Researcher: The target is the head-tail joining protein: MLTVEEIKNNLRIDYDEDDTYLEMLLGAAQLYILGSIEVTVLPDDPKTNTLVFMLVSLWYENRVPATNALQQQVPFTITAMIHQLRGLTHGEYQNIQAESADNTTSDDTLTKRVL

The starting minibinder is: SNLTFEQFERLAQIAMINLYNAFGDGESLERPKRDLLAILRAMRAAFPADDEGRRIVDENLRYYRIFVRYMEKQRQ

The two are predicted to dock like this:
């Protein structure tokens, strides 16, 4: 899981005065991504952590109040990452219809693949 | 012919997805980094300094630099 200390190291922040603000932005970033990729639990993986870091960085540099963060527009490269993460999250779970279409026996049911 | 802002934006988004996937898959970032930067620079050159499009590109270039630094640090 991404931490405030990891965020501070990557943003080169060597003081503690903004720790509470960074904690609130971290929580807001997690909620933003939860809503955007439509999951109940965020995956703990490098792609998700990159998005969390980028949102916190964006809002921190612009001094966006944490309560306003969920309403912010994001740069179009961040939008691309969010859309990619959503597609990866749901594409693997929802359907493998291309494989079902390739198996033509009417009585054989293709089982959905596990990630 | 000249690309529209929307066409450039789509190319940059595709290139960003390639970089993002390379990072997640443990692949080299060098080619996707270069491709995305080249597209953003071409986009920047296509729009005048006083255009809103230039401001949007400069914002995405600033976050490109932050993204790349983060991704490379995670690999160390």
């Amino acid at each position: 899981m991404l931490t405030v200390e990891e965020i501070k190291n990557n943003l080169r922040i060597d003081y503690d005065e903004d720790d509470t603000y960074l904690e609130m932005l971290l929580g807001a970033a997690q909620l933003y991504i939860l809503g955007s990729i439509e999951v109940t639990v965020l995956p703990d993986d490098p792609k998700t952590n990159t998005l969390v870091f980028m949102l916190v960085s964006l809002w921190y540099e612009n001094r966006v109040p944490a309560t306003n963060a969920l309403q912010q527009q994001v740069p179009f490269t961040i939008t691309a990452m969010i859309h990619q993460l959503r597609g990866l999250t749901h594409g693997e779970y929802q359907n493998i219809q291309a494989e079902s279409a390739d198996n033509t026996t009417s009585d054989d049911t293709l089982t959905k693949r596990v990630l | 012919s000249n690309l529209t802002f929307e066409q450039f934006e789509r190319l940059a988004q595709i290139a960003m997805i390639n970089l993002y996937n390379a990072f997640g898959d443990g692949e080299s970032l060098e080619r996707p980094k270069r491709d995305l930067l080249a597209i953003l620079r071409a986009m920047r050159a296509a729009f005048p300094a006083d255009d809103e499009g230039r401001r949007i590109v400069d914002e995405n270039l600033r976050y490109y630099r932050i993204f790349v630094r983060y991704m490379e640090k995670q690999r160390q």

Modeller: Every structure and every shift in binding described here is predicted, not measured.

Researcher: How does Q13M, in the binder's first helix, fare?

Modeller: It comes out ahead in the prediction and becomes the reference. Glutamine lies against target F76 and A80 and hydrogen-bonds to the F76 backbone. Methionine gives up that bond, keeps both neighbours and adds target T79, suggesting that a flexible nonpolar chain suits this patch better.

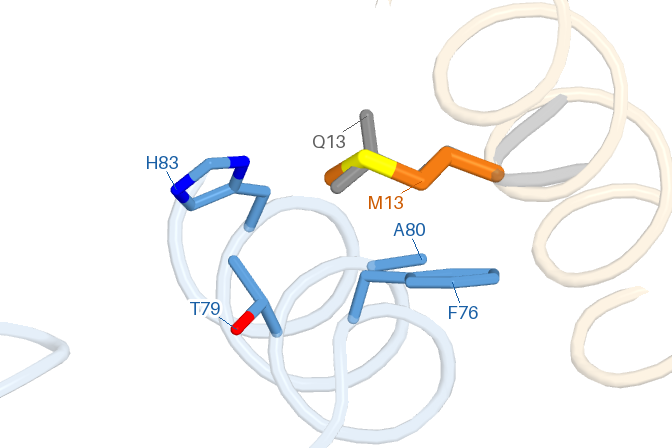
Q13M beside target F76, T79, A80 and H83, with the old side chain overlaid in gray, the new one in orange and target residues in blue. These views use one predicted model apiece and draw its polar contacts as dashes; a bond that most other predictions lack is treated as absent in the text.

Researcher: What about F5Y/M16I, in the same helix?

Modeller: This mutant underperforms in silico. Either ring at binder position 5 only grazes target F76. At position 16, isoleucine keeps target T77 and A80 but trades M81 for F76. A shorter, branched chain may fit less well, though neither change is tested alone.

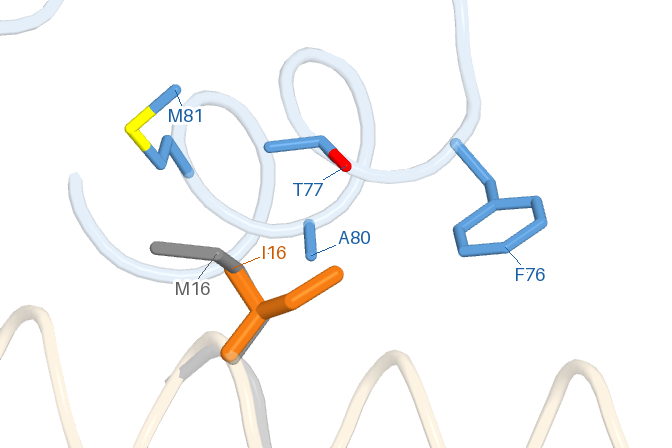
M16I with target F76, T77, A80 and M81.

Researcher: And Q7M, also in helix 1?

Modeller: The prediction is level, so the reference stays. Glutamine only brushes target D107, and methionine finds no lasting partner for its nonpolar chain.

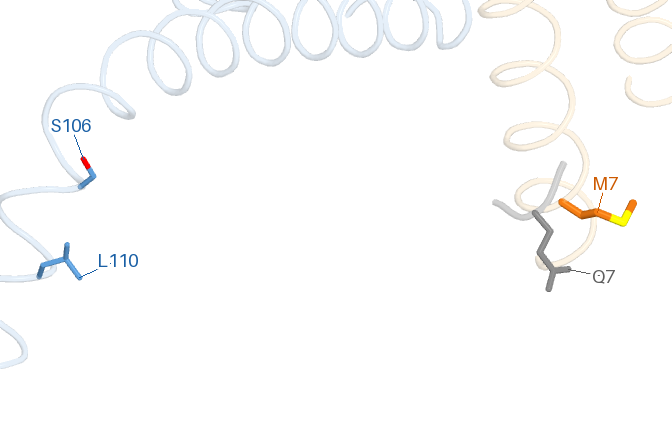
Q7M with target S106 and L110.

Researcher: What does A12W/N60L do, across helices 1 and 3?

Modeller: The calculation disfavors it. Binder A12 rests against target F76, while N60 touches target P75, F76 and T77, hydrogen-bonding to the backbone of the latter two and to the T77 side chain. In the mutant the binder shifts, tryptophan merely skims T77, and leucine has no stable contact. Added bulk, lost hydrogen bonds or both could be responsible.

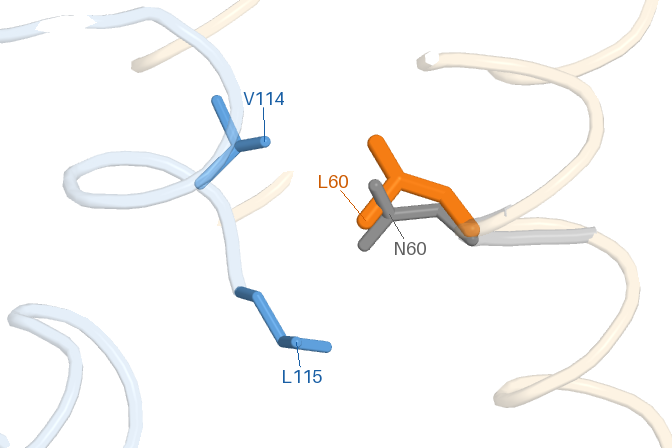
N60L with target V114 and L115, the old binder overlaid on the new pose.

Researcher: How about N60D/Y70H, both in helix 3?

Modeller: It comes out far behind in the prediction. The changes alter the hydrogen-bonding amide of binder N60 and the Y70 ring that meets target N10, T50 and F53. The mutant cannot be placed reliably, so its contacts are unknown and neither change can be singled out.

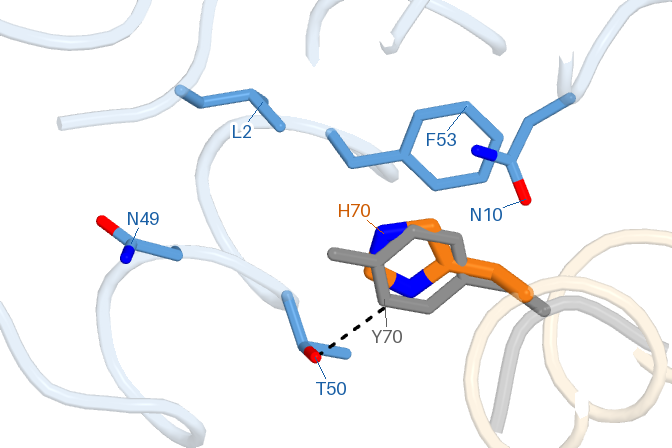
Y70H with target L2, N10, N49, T50 and F53.

Researcher: And N2D/T4L, in the binder's opening loop?

Modeller: It ties with the reference in silico and is not kept. Neither position holds a contact with the target before or after.

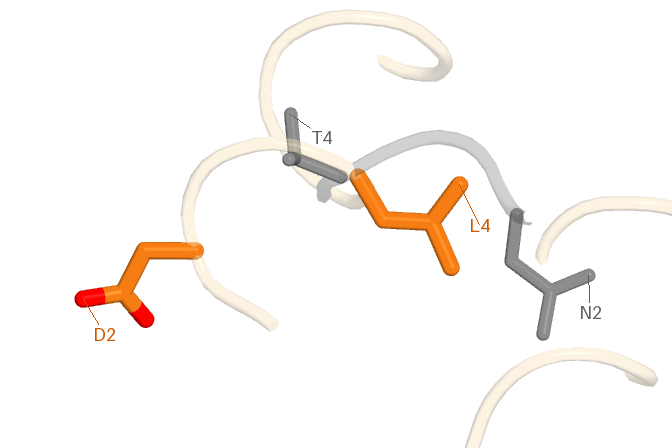
N2D/T4L, with the old binder overlaid and no target residue close enough to show.

Researcher: What happens with E9K/I14R in helix 1?

Modeller: The calculation favors the pair, and both join Q13M in the reference. Lysine leans on target F76 as glutamate does, while binder position 14 swaps a glancing contact with target D107 for one with I96. Added positive charge may suit this acidic target, but no new salt bridge appears in this comparison, and the credit cannot be divided.

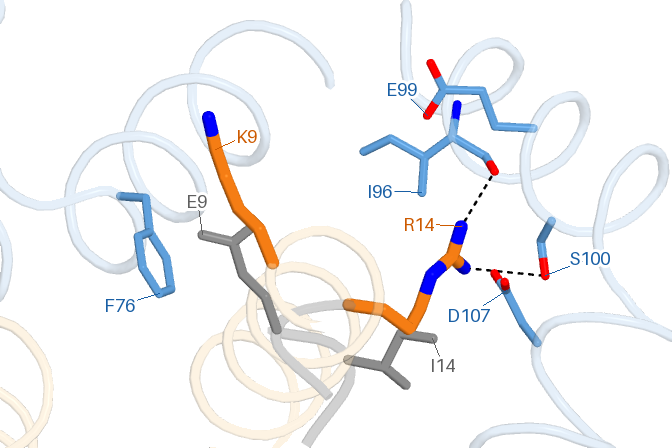
E9K/I14R with target F76, I96, E99, S100 and D107.

Researcher: What of P48A, in the loop between helices 2 and 3?

Modeller: The calculation has no real preference, so proline stays. Neither residue engages the target. Elsewhere, binder R14 forms a salt bridge with target D107, without evident benefit.

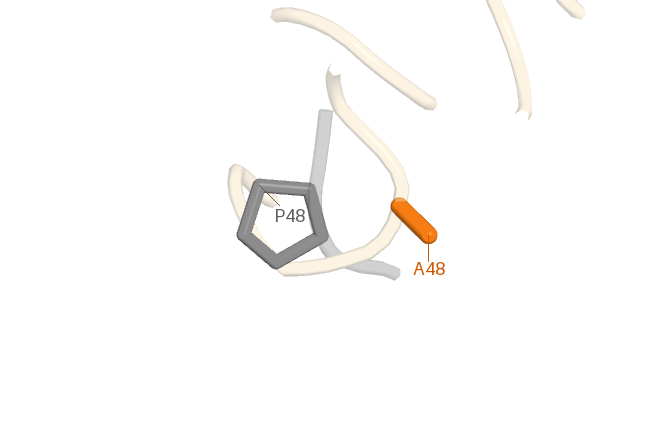
P48A, with no target residue nearby.

Researcher: And N60L on its own?

Modeller: It underperforms by a wide margin in silico. Leucine still touches target F76 and T77, but its side chain cannot make asparagine's hydrogen bonds. Binder L40 and M43 also lose F76. Since leucine and asparagine are similar in size, the polar amide is probably what holds this stretch of the target in place.

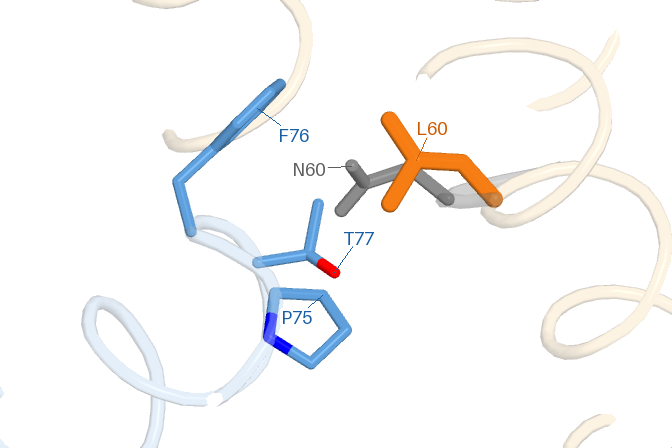
N60L with target P75, F76 and T77.

Researcher: How does M71V in helix 3 do?

Modeller: It outperforms the reference in silico and is carried forward. Methionine has no consistent target contact, and the smaller valine only grazes target T50, which binder Y20 stops touching. These contacts do not explain the gain.

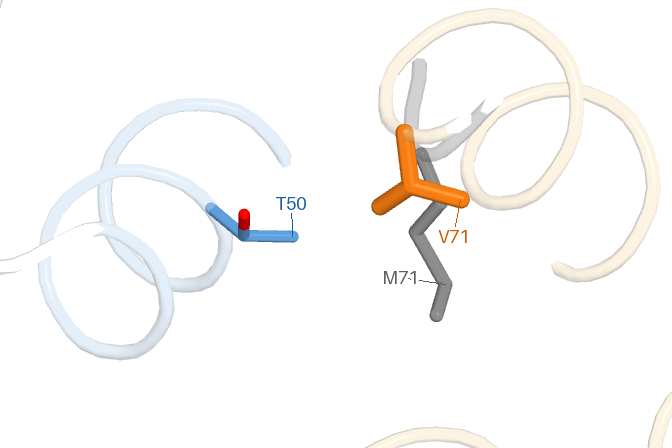
M71V with target T50.

Researcher: What about A38Q in helix 2?

Modeller: The prediction is about even, and alanine stays. Alanine lightly touches target V114 and L115. The longer glutamine settles against L115, but firmer contact with the target's tip seems to add little.

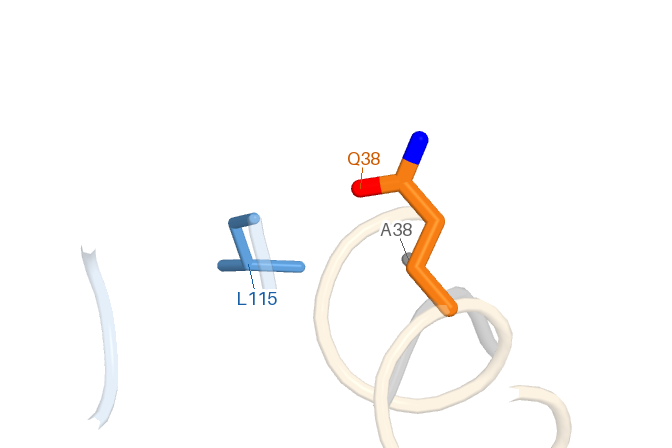
A38Q with target L115.

Researcher: And Y70F in helix 3?

Modeller: It comes out neither ahead nor behind in the prediction, so tyrosine remains. Both rings meet target N10, T50 and F53, which suggests the hydroxyl is dispensable.

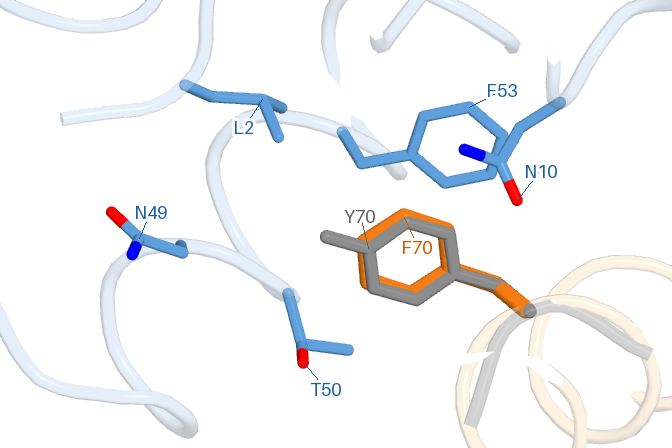
Y70F with target L2, N10, N49, T50 and F53.

Researcher: How does N60Y compare?

Modeller: The calculation strongly disfavors it. Tyrosine lies against target P75 and F76 but loses T77 and all of asparagine's hydrogen bonds. Binder M13, M16 and L40 lose target T79, A80 and F76, respectively. A hydroxyl at the end of a large ring apparently cannot stand in for a compact amide.

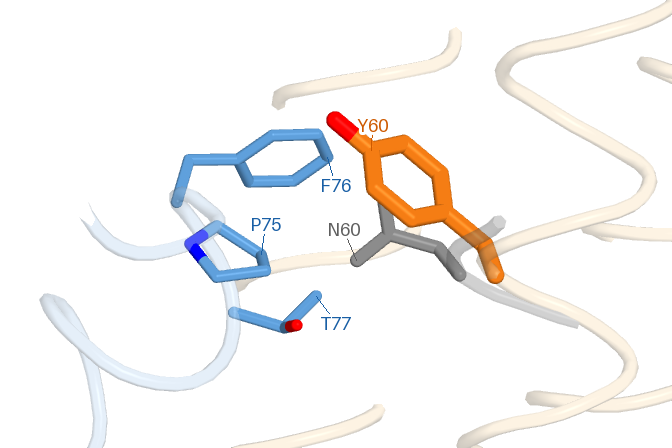
N60Y with target P75, F76 and T77.

Researcher: And N60F?

Modeller: This mutant falls far behind in the prediction. Phenylalanine keeps only target T77, without hydrogen bonds, and binder K9 and A12 lose target F76. As with leucine, nonpolar surface seems a poor substitute for pairing with the target's backbone.

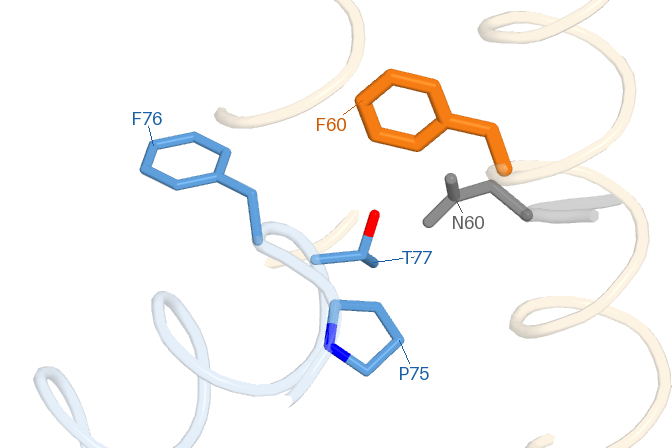
N60F with target P75, F76 and T77.

Researcher: What does N21D do in helix 1?

Modeller: It matches the reference in silico and is not adopted. Asparagine hydrogen-bonds to target K47 and Q84. Aspartate keeps the Q84 bond and forms a salt bridge with K47, an attraction perhaps offset by the cost of stripping water from a charged group.

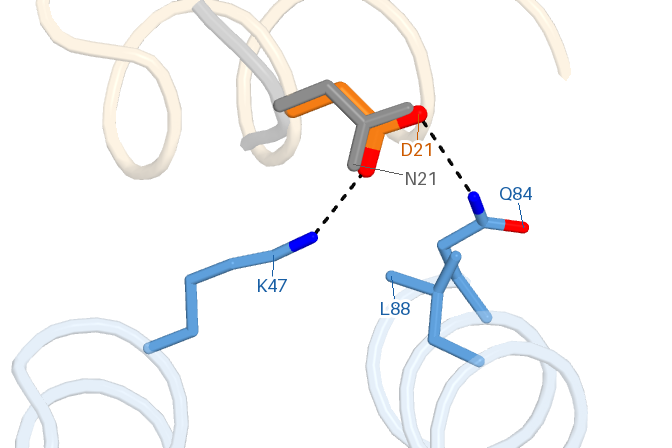
N21D with target K47, Q84 and L88.

Researcher: What about Q7S?

Modeller: Predicted binding is essentially unchanged, so glutamine stays. In the current reference it rests against target L110, a contact the shorter serine lacks. The binder shifts, its L3 and L11 leaving L110 as its F5 arrives there, which may compensate.

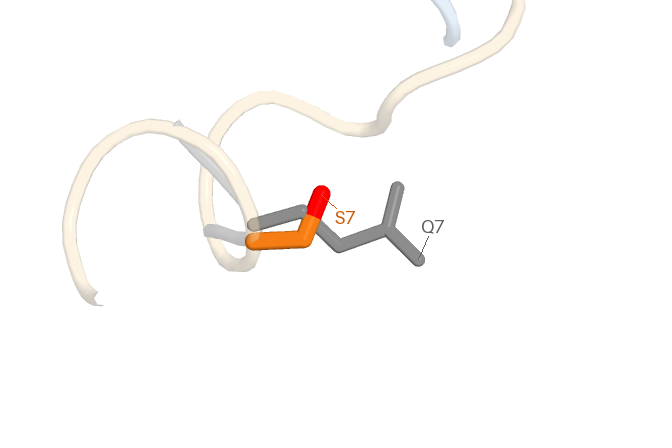
Q7S, with the old binder overlaid and no target residue within range.

Researcher: And K73N, near the end of helix 3?

Modeller: The calculation rates it about equal, and lysine is retained. Lysine only skims target N9 and N10, whereas asparagine hydrogen-bonds to N10. At the rim of the interface, that bond may simply replace one to water.

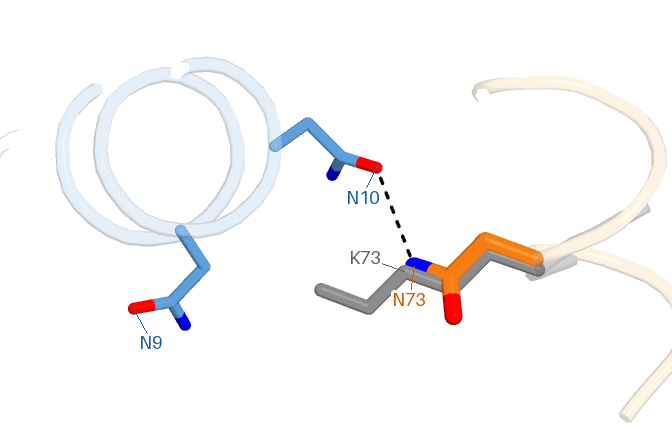
K73N with target N9 and N10.

Researcher: How does F23W, at the end of helix 1, fare?

Modeller: It draws level in the prediction and is not kept. Tryptophan preserves phenylalanine's contact with target P46, and its ring NH allows hydrogen bonding to the P46 backbone and T50. The contacts leave unexplained why this brings no advantage.

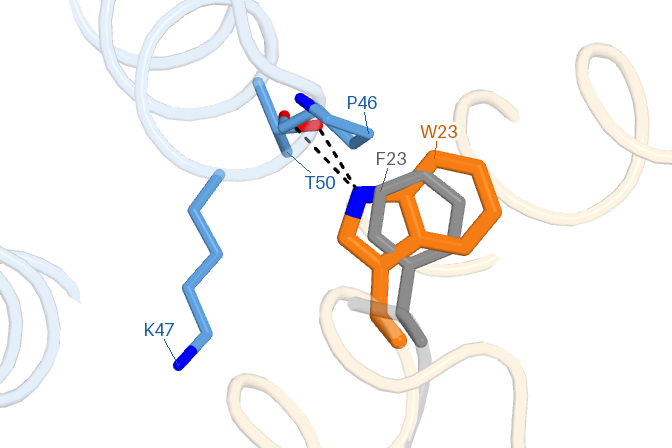
F23W with target P46, K47 and T50.

Researcher: Which design is best overall?

Modeller: The one carrying E9K/Q13M/I14R/M71V, which comes out far ahead of the start in the prediction and has a confidently modelled interface. Its sequence is: SNLTFEQFKRLAMRAMINLYNAFGDGESLERPKRDLLAILRAMRAAFPADDEGRRIVDENLRYYRIFVRYVEKQRQ

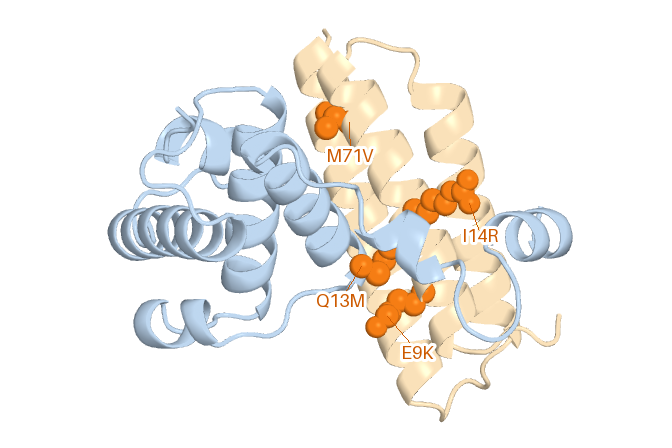
The final complex, with the target in pale blue, the binder in pale orange and the side chains changed from the start as orange spheres.

Researcher: What does this target want from a binder?

Modeller: The predictions favor a binder built around target P75, F76 and T77. The clearest preference is asparagine at binder position 60, hydrogen-bonding to that stretch while binder K9, A12, M13, L40, M43 and I56 surround F76. Methionine is favored over glutamine at 13. Keeping a small A12 and a flexible M16, and placing positive charges at 9 and 14, are supported only by paired changes. Valine is favored over methionine at 71, for unclear reasons.

Further out, binder Y20 meets target K47, M81 and Q84, and the rings of binder Y63, F67 and Y70 cover the target helix from T50 to E61. Binder position 70 accepts tyrosine or phenylalanine, 23 phenylalanine or tryptophan, and 21 asparagine or aspartate.

Above all, the predictions argue against leucine or an aromatic ring at binder position 60. They give little reward for the loop changes tried, or for extra hydrogen bonds at the rim.